# Reading a minibinder interface on a histidine kinase

A phenylalanine projects from a helix near the end of the target chain, and every helix of the starting binder reaches toward it. The target is a histidine kinase, possibly just one domain of it, from unclassified Deltaproteobacteria. The binder is an 87-residue miniprotein with three helices.

Target sequence: MVDSLDVIIVDDDPVVCNVIAMMIKLFYSWGQVYTFTKAEEAVSFCRKRKSSLAIFVLDVFLEEETGFGFLEAIVDRYPLAYQDTIIVTGNVSEDVINMCVASNITYLIEKPIRPYTLQMAVRAIVAKYIKFAKKILQDPVLAKSIDAF

Starting binder sequence: MKKKKKFSKKFAKAFEKLIEKLFKLMMEAFKDDEELQEMFREVFPFFKKEIKKAAKNPEKAKEVVEDFKNFIKSIKFWIKIARKLEK

Structure prediction before any mutation:
Amino acid sequence: MVDSLDVIIVDDDPVVCNVIAMMIKLFYSWGQVYTFTKAEEAVSFCRKRKSSLAIFVLDVFLEEETGFGFLEAIVDRYPLAYQDTIIVTGNVSEDVINMCVASNITYLIEKPIRPYTLQMAVRAIVAKYIKFAKKILQDPVLAKSIDAF
Amino acid sequence: MKKKKKFSKKFAKAFEKLIEKLFKLMMEAFKDDEELQEMFREVFPFFKKEIKKAAKNPEKAKEVVEDFKNFIKSIKFWIKIARKLEK
């Protein structure tokens, strides 16, 4: 739905997907939470959606690709995908950190996931959207231009 | 098909100009906020490039235009949220 900011969780472990989804649902009110254990199904779902915005919570190591490979597959439909991604990994290595830096991914969480760490990352992404909307409201010319679309 | 291709190319060029105009307005409005400038620098040039690439394919051009319209609708949703928070 274009009037929400949904959360899309991709992790090949369904228990991890469920735990992450539960942690987010405790506080999240800006959209729906979807879980996928197969990256291919997540890509198909993302491409069928009308909205071009989502928060992604991605395992680095998926069965047949990486979380970075998933992002590459959907970035043509989600121009903010990398900025709105939280990478989750069982092992924070130099290679994972370097990939996040190269991709401009700010949020990296090591498993086991602490609920407050995940909550802070999600809220930071939401706060970006609220701040950007408030700045538009403070500029009548810009606000009018957006309303005309 | 020929008629569709002509319409798509001319329309895509006009839409590209509208995107560029909006981009300039947003860059000026967000000039003092690095995070928001970074967000913009990725979004509007991305849509501009995609509509250019799709100019030879009317179905792809329509998809890109629809994606941009949906992105703007998402912005409008957040504007509604921000207005409510000011109360």
């Amino acid at each position: 739905m274009v009037d929400s900011l949904d959360v899309i969780i991709v992790d090949d472990d369904p228990v991890v997907c469920n735990v992450i989804a539960m942690m987010i649902k405790l506080f999240y009110s800006w959209g729906q939470v979807y879980t996928f254990t197969k990256a291919e199904e997540a890509v198909s779902f993302c491409r069928k959606r009308k909205s071009s915005l989502a928060i992604f919570v991605l395992d680095v190591f998926l069965e047949e690709e990486t979380g970075f490979g998933f992002l590459e597959a959907i970035v043509d439909r989600y121009p903010l995908a990398y900025q709105d991604t939280i990478i989750v990994t069982g092992n924070v290595s130099e290679d994972v950190i370097n990939m996040c830096v190269a991709s401009n991914i700010t949020y990296l969480i090591e498993k086991p996931i602490r609920p407050y760490t995940l909550q802070m990352a999600v809220r930071a992404i939401v706060a970006k959207y609220i701040k950007f909307a408030k700045k538009i409201l403070q500029d009548p010319v810009l606000a009018k231009s957006i309303d005309a679309f | 098909m020929k008629k569709k291709k002509k319409f798509s190319k001319k329309f895509a060029k006009a839409f590209e100009k509208l995107i560029e105009k909006l981009f300039k307005l947003m860059m000026e409005a967000f000039k003092d906020d690095e995070e928001l400038q970074e967000m913009f620098r990725e979004v509007f040039p991305f849509f501009k490039k995609e509509i250019k690439k799709a100019a030879k394919n009317p179905e792809k051009a329509k998809e890109v235009v629809e994606d941009f319209k949906n992105f703007i609708k998402s912005i409008k949703f957040w504007i509604k949220i921000a207005r409510k928070l000011e109360k």

All structures and effects on binding here are computed, and none is a laboratory measurement. Each trial makes substitutions in the running best, initially the starting binder, and is compared with it.

## Trial 1

Problem: Binder Leu22, in helix 1, rests against target Ile146 and Phe149. Binder Phe68 and Ile72, in helix 3, also meet Phe149. If you try L22I/F68Y/I72L, what predicted outcome would you anticipate?

Solution: A large decline. All three new side chains still reach target Phe149, but position 22 loses Ile146. This greasy patch may be sensitive to shape or to an added hydroxyl, though no single substitution can be blamed.

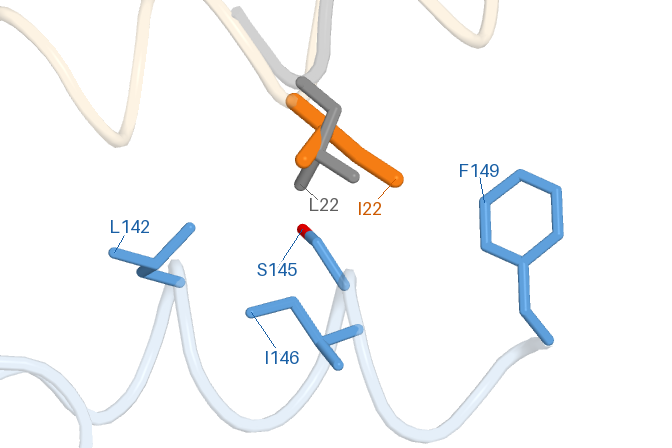
L22I beside target Ile146 and Phe149, with the old side chain gray, the new one orange and target residues blue. Dashes in these pictures mark polar contacts in a single prediction; the text goes by what most predictions agree on, which may be fewer bonds.

## Trial 2

Problem: Binder Leu85, near the end of helix 3, lies against target Ile130. Is predicted binding preserved, improved or reduced following L85V?

Solution: Preserved, and the running best stays. The shorter valine leaves target Ile130 and only grazes Lys134, suggesting that this peripheral contact contributes little.

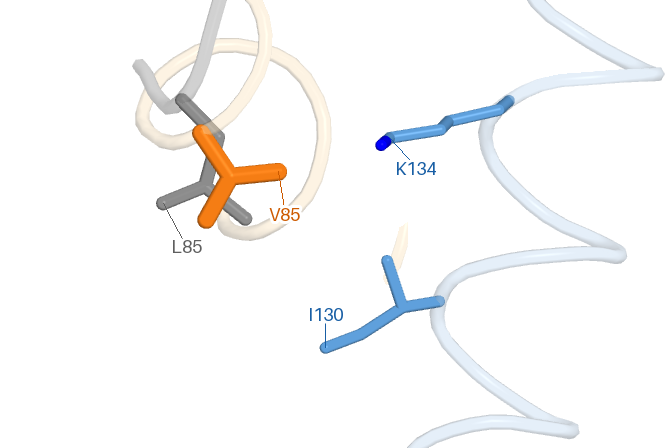
L85V with target Ile130 and Lys134.

## Trial 3

Problem: Binder Ile72 touches the ring of target Phe149. Does I72F improve predicted binding, or is it a liability?

Solution: It's a liability. The phenylalanine keeps Phe149 and adds target Ile146, but contacts shift elsewhere: binder Ala29 loses target Asp139, and binder Phe30 loses target Ile136. A rigid ring may be hard to fit without disturbing the neighboring helix.

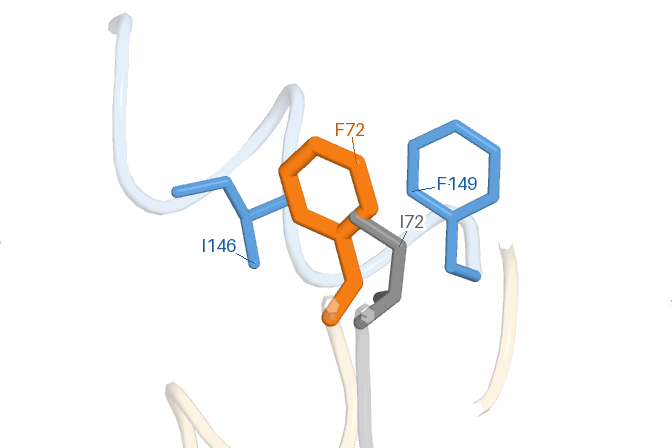
I72F with target Ile146 and Phe149.

## Trial 4

Problem: Binder Phe30, in helix 1, nestles among target Phe132, Lys135 and Ile136. What would you expect F30I to do to modelled binding?

Solution: Essentially no change, and it is not kept. Isoleucine retains target Phe132 and Lys135 but loses Ile136, while binder Met26 gains Phe132. A smaller hydrophobic side chain apparently suffices here.

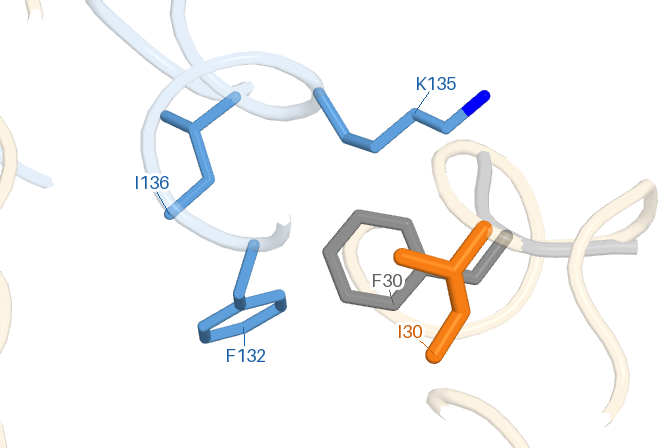
F30I with target Phe132, Lys135 and Ile136.

## Trial 5

Problem: In helix 3, binder Phe71 and Ser74 both touch target Leu53, and binder Arg83 lies against target Leu137. Is predicted binding preserved, improved or reduced following F71Y/S74R/R83Y?

Solution: Greatly reduced. The binder can no longer be placed reliably, so there are no new contacts to read. Crowding or added polarity near target Leu53 is plausible, but the substitutions cannot be separated.

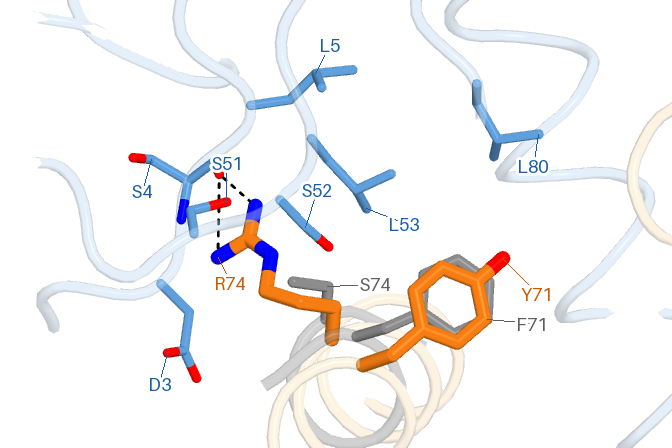
S74R and F71Y near target Asp3, Ser4, Leu5 and Leu53.

## Trial 6

Problem: Binder Ala82, in helix 3, sits against target Ala133 and Lys134. Does A82W help predicted binding, or is it a liability?

Solution: It's a severe liability, leaving no trustworthy model of the complex. An alanine facing an alanine suggests closely spaced helices, probably with no room for tryptophan.

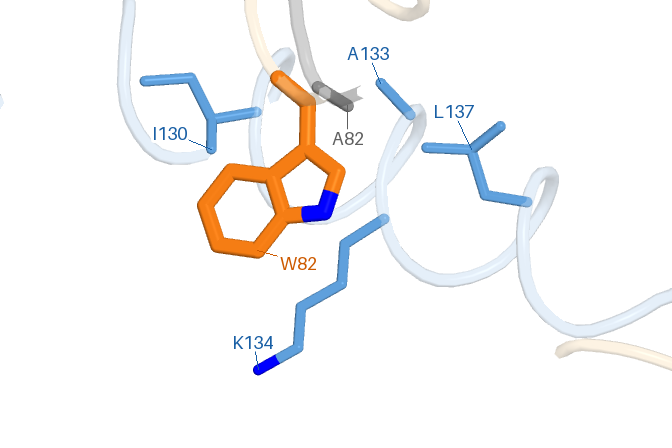
A82W with target Ile130, Ala133, Lys134 and Leu137.

## Trial 7

Problem: Binder Ala82 again presents its methyl group to target Ala133 and Lys134. If you try A82K, what do you anticipate from the prediction?

Solution: A large decline. Lysine keeps both neighbors and reaches target Leu137, but binder Ile75 loses target Ile146 and binder Leu85 loses target Ile130. As with tryptophan, bulk probably pushes the helices apart, and a positive charge beside target Lys134 may add to the cost.

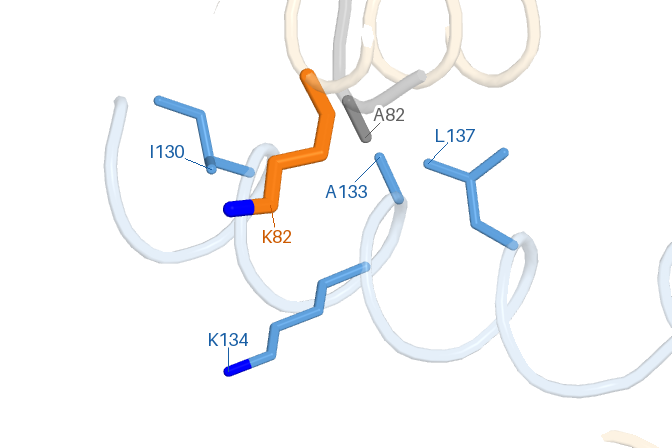
A82K with target Ile130, Ala133, Lys134 and Leu137.

## Trial 8

Problem: Binder Phe30 touches target Phe132, Lys135 and Ile136. Binder Leu36, in helix 2, touches target Lys131, Phe132 and Lys135, and binder Ile72 meets target Phe149. Is modelled binding preserved, improved or reduced following F30I/L36Y/I72V?

Solution: Greatly reduced. Binder Tyr36 hydrogen-bonds to the backbone of target Lys128, and binder Val72 keeps target Phe149. However, binder Glu35 loses its salt bridge to target Lys131, and binder Met39 leaves target Phe132. F30I was neutral alone, so suspicion falls on the other substitutions or the combination.

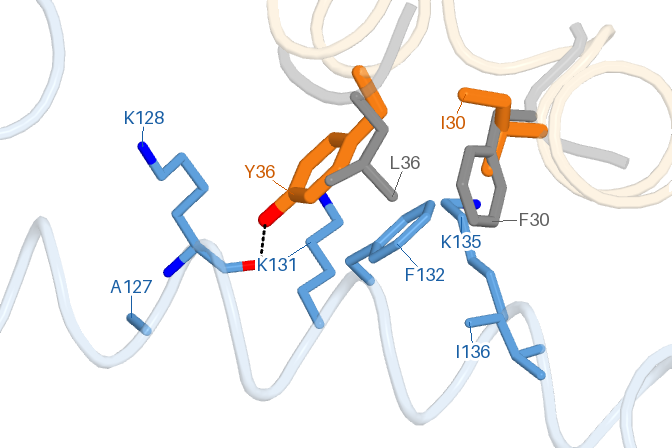
L36Y and F30I with target Lys128, Lys131, Phe132, Lys135 and Ile136.

## Trial 9

Problem: Binder Lys76, in helix 3, lies along target Ile146 and Asp147 and hydrogen-bonds to the backbone of Asp147 and Phe149. Is K76E a predicted benefit or a liability?

Solution: A liability. The hydrogen bonds disappear, and glutamate puts a negative charge near target Asp147. Lysine can donate hydrogen bonds to backbone oxygens and glutamate cannot, so lost bonding and repulsion probably both matter.

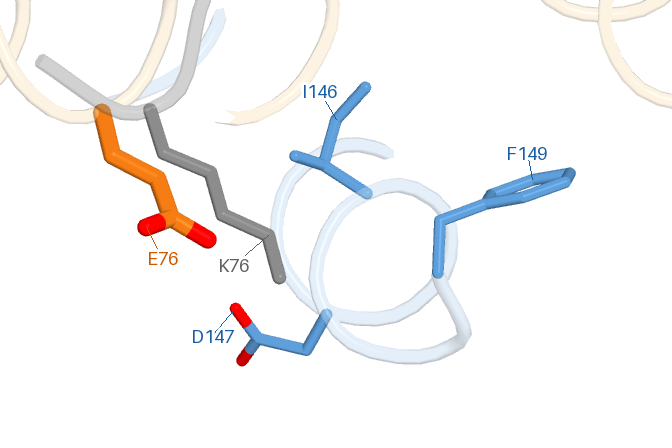
K76E with target Ile146, Asp147 and Phe149.

## Trial 10

Problem: Binder Ser74 is a small polar residue against target Leu53. If you try S74L, what computed outcome would you anticipate?

Solution: A decline. Leucine keeps target Leu53 and adds Ser4, while binder Asn70 no longer rests against target Lys50. The larger, greasier side chain may fit poorly between these partly polar loops.

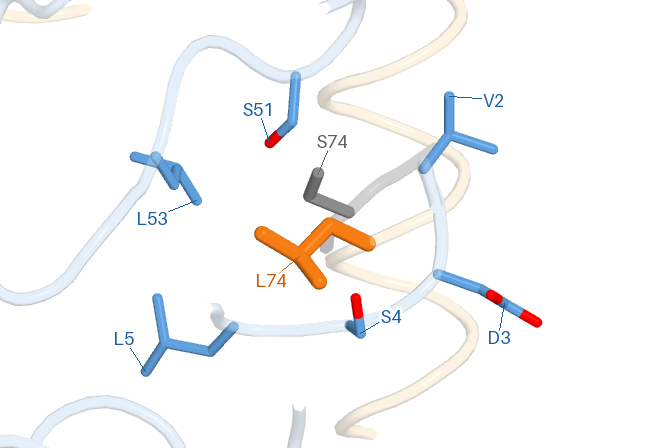
S74L with target Asp3, Ser4, Ser51 and Leu53.

## Trial 11

Problem: Binder Phe46, in helix 2, covers target Asp76 and Pro79. Is predicted binding preserved, improved or reduced following F46K?

Solution: Reduced. Lysine only brushes target Val75 and Pro79 and forms no salt bridge with Asp76. An aromatic face suits a proline ring, and a flexible charged chain is probably a poor replacement.

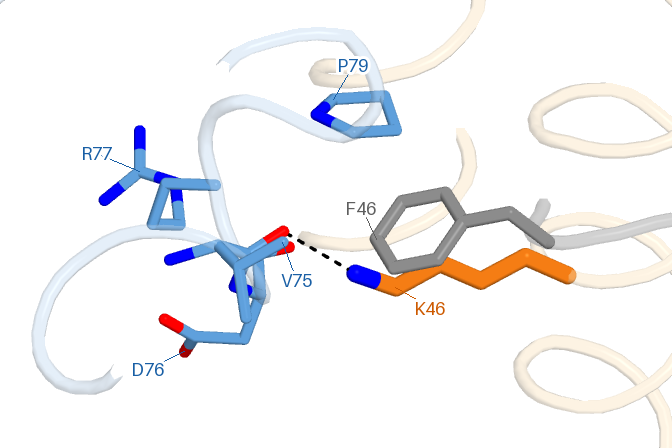
F46K with target Val75, Asp76, Arg77 and Pro79.

## Trial 12

Problem: Binder Phe15, in helix 1, has no consistent target partner. Binder Phe30 meets target Phe132, Lys135 and Ile136, and binder Ser74 meets target Leu53. Does F15I/F30H/S74G improve predicted binding, or is it a liability?

Solution: It's a severe liability, and the binder's placement becomes uncertain. Histidine brings polarity to a hydrophobic patch, glycine can weaken a helix, and Phe15 may support the binder's fold. Any of these could contribute.

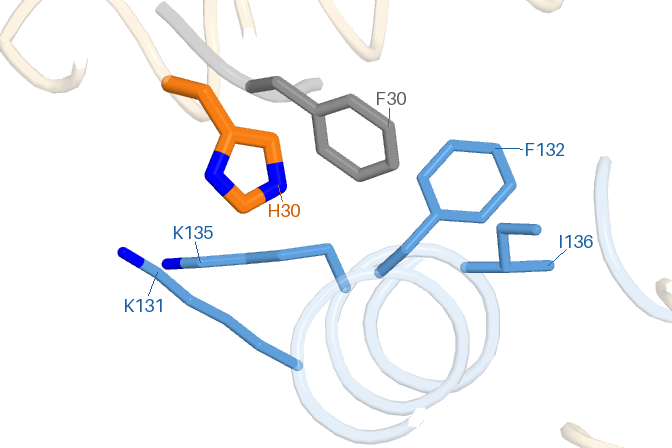
F30H with target Lys131, Phe132, Lys135 and Ile136.

## Trial 13

Problem: Binder Leu25, in helix 1, skims target Val141, Leu142 and Ser145. Binder Met39, in helix 2, fits among target Leu80, Lys128, Tyr129 and Phe132. Binder Phe77, in helix 3, covers target Asp3 and Ser4. What predicted outcome would you anticipate for L25Y/M39F/F77H?

Solution: A large decline, with no dependable binding arrangement. A stiff ring may not fit where methionine bends between neighbors, but the other substitutions could equally be responsible.

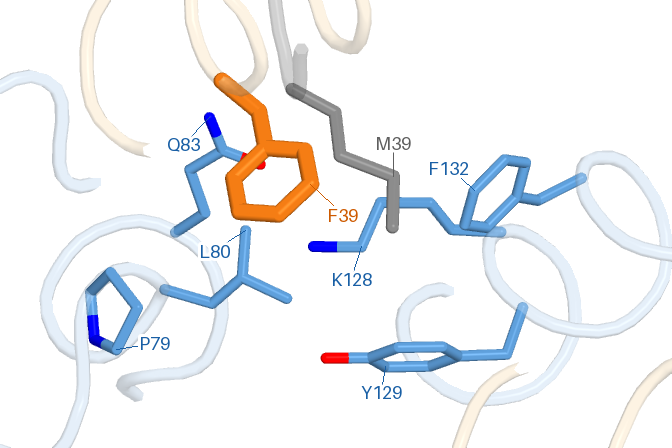
M39F with target Leu80, Lys128, Tyr129 and Phe132.

## Trial 14

Problem: Binder Glu35, in helix 2, rests against target Lys128 and forms a salt bridge with Lys131. Is predicted binding preserved, improved or reduced following E35N?

Solution: Greatly reduced, and the model no longer settles on a credible complex. Asparagine is shorter and uncharged, so the likely cause is losing the acid that complements these target lysines. It is also less favorable in a helix.

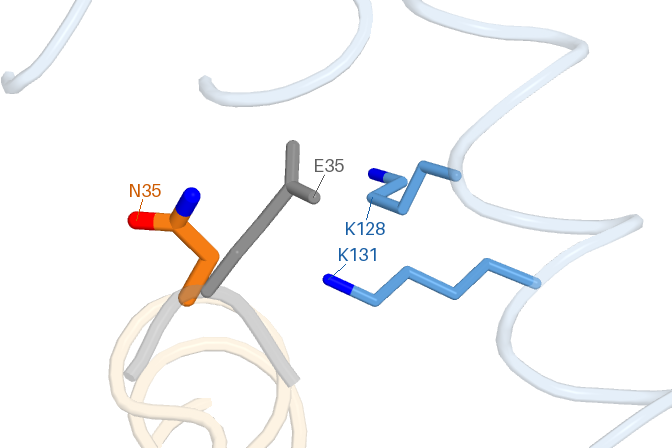
E35N with target Lys128 and Lys131.

## Trial 15

Problem: Binder Glu42, in helix 2, makes only glancing contact with target Pro79. Does E42R improve predicted binding, or is it a liability?

Solution: It improves predicted binding and becomes the running best. Arginine merely grazes target Tyr82. Elsewhere, binder Ile81 gains target Trp30, while binder Met26 loses target Ile146. These contacts do not clearly explain the gain.

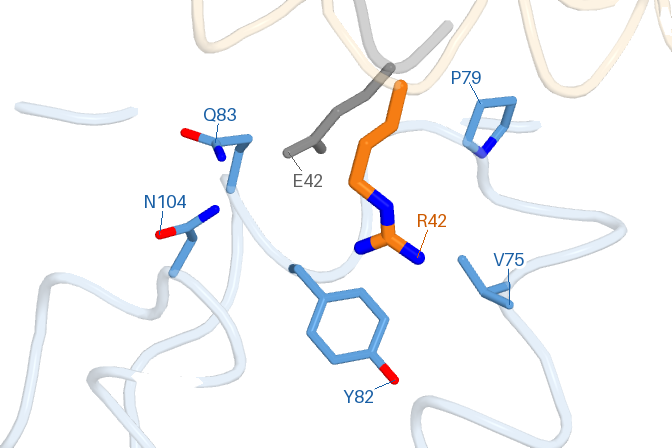
E42R with target Pro79, Tyr82 and Gln83.

## Trial 16

Problem: In the running best, binder Phe40, in helix 2, touches target Phe132. In helix 3, binder Asp67 forms a salt bridge with target Arg77, and binder Ile79 meets target Ile136, Leu137 and Ile146. If you try F40W/D67M/I79M, what predicted outcome would you anticipate?

Solution: An improvement, and all three join E42R in the running best. Binder Trp40 stays on target Phe132, Met67 gives up the salt bridge, and Met79 keeps its predecessor's partners while adding target Ala143. Binder Met26 also gains target Ile136 and Ile146. Fuller hydrophobic packing may be the reason, though no substitution can be credited individually.

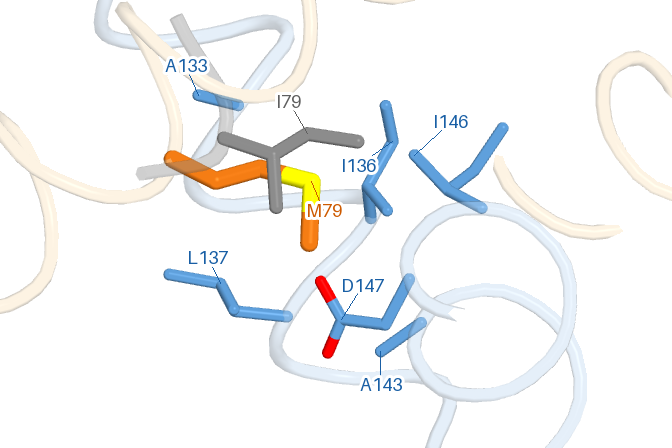
I79M with target Ile136, Leu137, Ala143 and Ile146.

## Trial 17

Problem: Binder Glu50, in helix 2, makes no lasting contact with the target. Is computed binding preserved, improved or reduced following E50K?

Solution: Improved, and the substitution is carried forward. The new lysine hydrogen-bonds to the backbone of target Asp76. It probably helps by supplying a donor long enough to reach this loop, while removing a negative charge near an acidic residue.

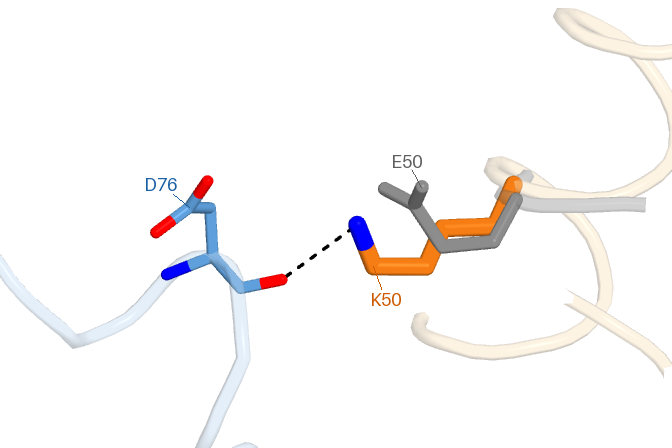
E50K with target Asp76.

## Trial 18

Problem: In helix 3 of the running best, binder Glu63 has no regular target partner, Ser74 lightly touches target Asp3, Ser51 and Leu53, and Leu85 rests on target Ile130. Does E63D/S74L/L85I improve predicted binding, or is it a liability?

Solution: It's a liability. Binder Asp63 still has no partner, Ile85 keeps target Ile130, and Leu74 presses against target Asp3, Ser4 and Leu53. S74L also lowered predicted binding alone, making it the likeliest cause, although it is not isolated here.

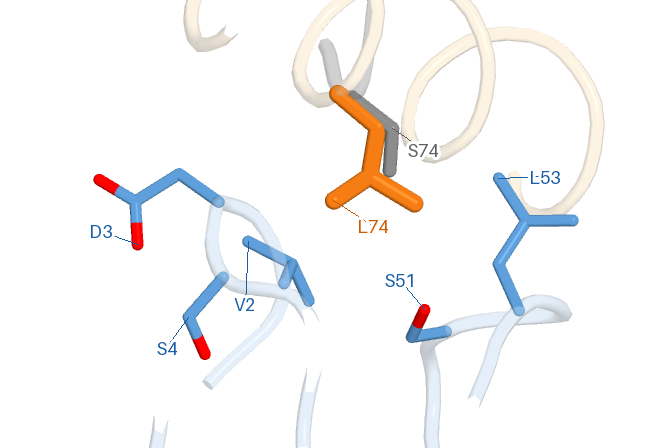
S74L with target Asp3, Ser4, Ser51 and Leu53.

## Trial 19

Problem: Binder Ile72 now touches both target Ile146 and Phe149. What would you expect I72M to do to predicted binding?

Solution: Essentially no change, so the running best stays. Methionine keeps both partners. Its flexibility may let it fit where the rigid phenylalanine was less well tolerated.

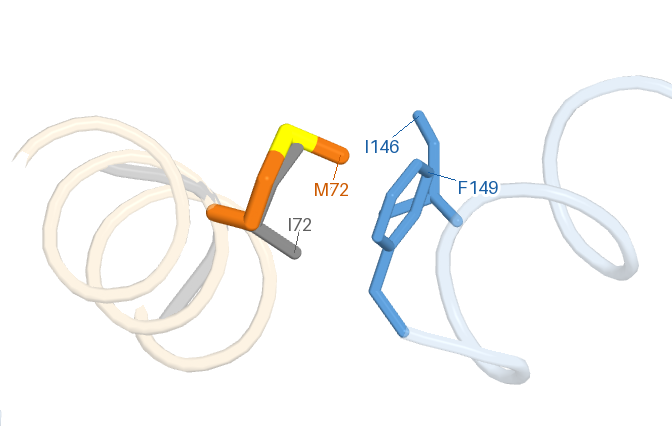
I72M with target Ile146 and Phe149.

## What this target wants from a binder

The overall best design comes from trial 17 and carries F40W/E42R/E50K/D67M/I79M. It is predicted to bind far better than the starting binder, with a confidently modelled interface.

Final binder sequence: MKKKKKFSKKFAKAFEKLIEKLFKLMMEAFKDDEELQEMWRRVFPFFKKKIKKAAKNPEKAKEVVEMFKNFIKSIKFWMKIARKLEK

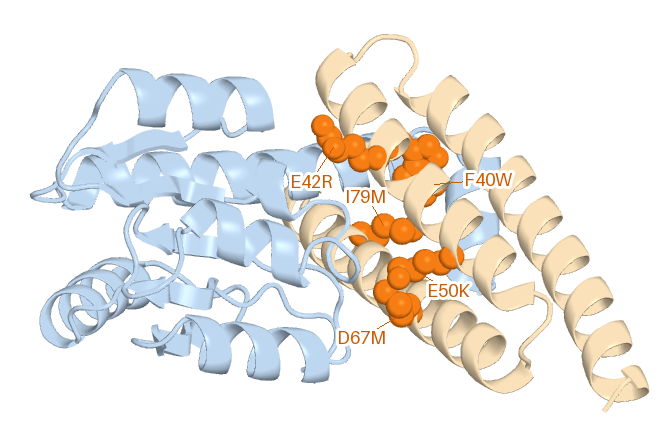
The whole final complex, with the target pale blue, the binder pale orange and the side chains that differ from the start as orange spheres.

The predictions favor a broad hydrophobic center. Binder Phe30, Leu36, Met39, Trp40 and Ile75 surround target Phe132, while binder Leu22, Met26, Phe68, Ile72 and Met79 cover the patch formed by target Ile136, Ile146 and Phe149. Binder Trp78 lies among target Leu5, Trp30, Val126, Tyr129 and Ile130, though no trial tests it. Isoleucine at binder position 30, methionine at 72 and valine at 85 are each tolerated.

Around that center, the predictions favor an acid at binder position 35 for target Lys128 and Lys131, and lysines at 50 and 76 to bond with the backbone of target Asp76 and Asp147, respectively. They prefer phenylalanine to lysine at binder position 46, over target Pro79. They also prefer arginine to glutamate at 42, which touches target Gln83 in the final model.

Where the fit appears close, the predictions favor small side chains: alanine at binder position 82 and serine at 74. They argue against bulk at either place, phenylalanine at 72, an acid facing target Asp147, and removing the charge at 35. Several substitutions add contacts yet lower predicted binding, so judge each new contact by what happens to the rest of the interface.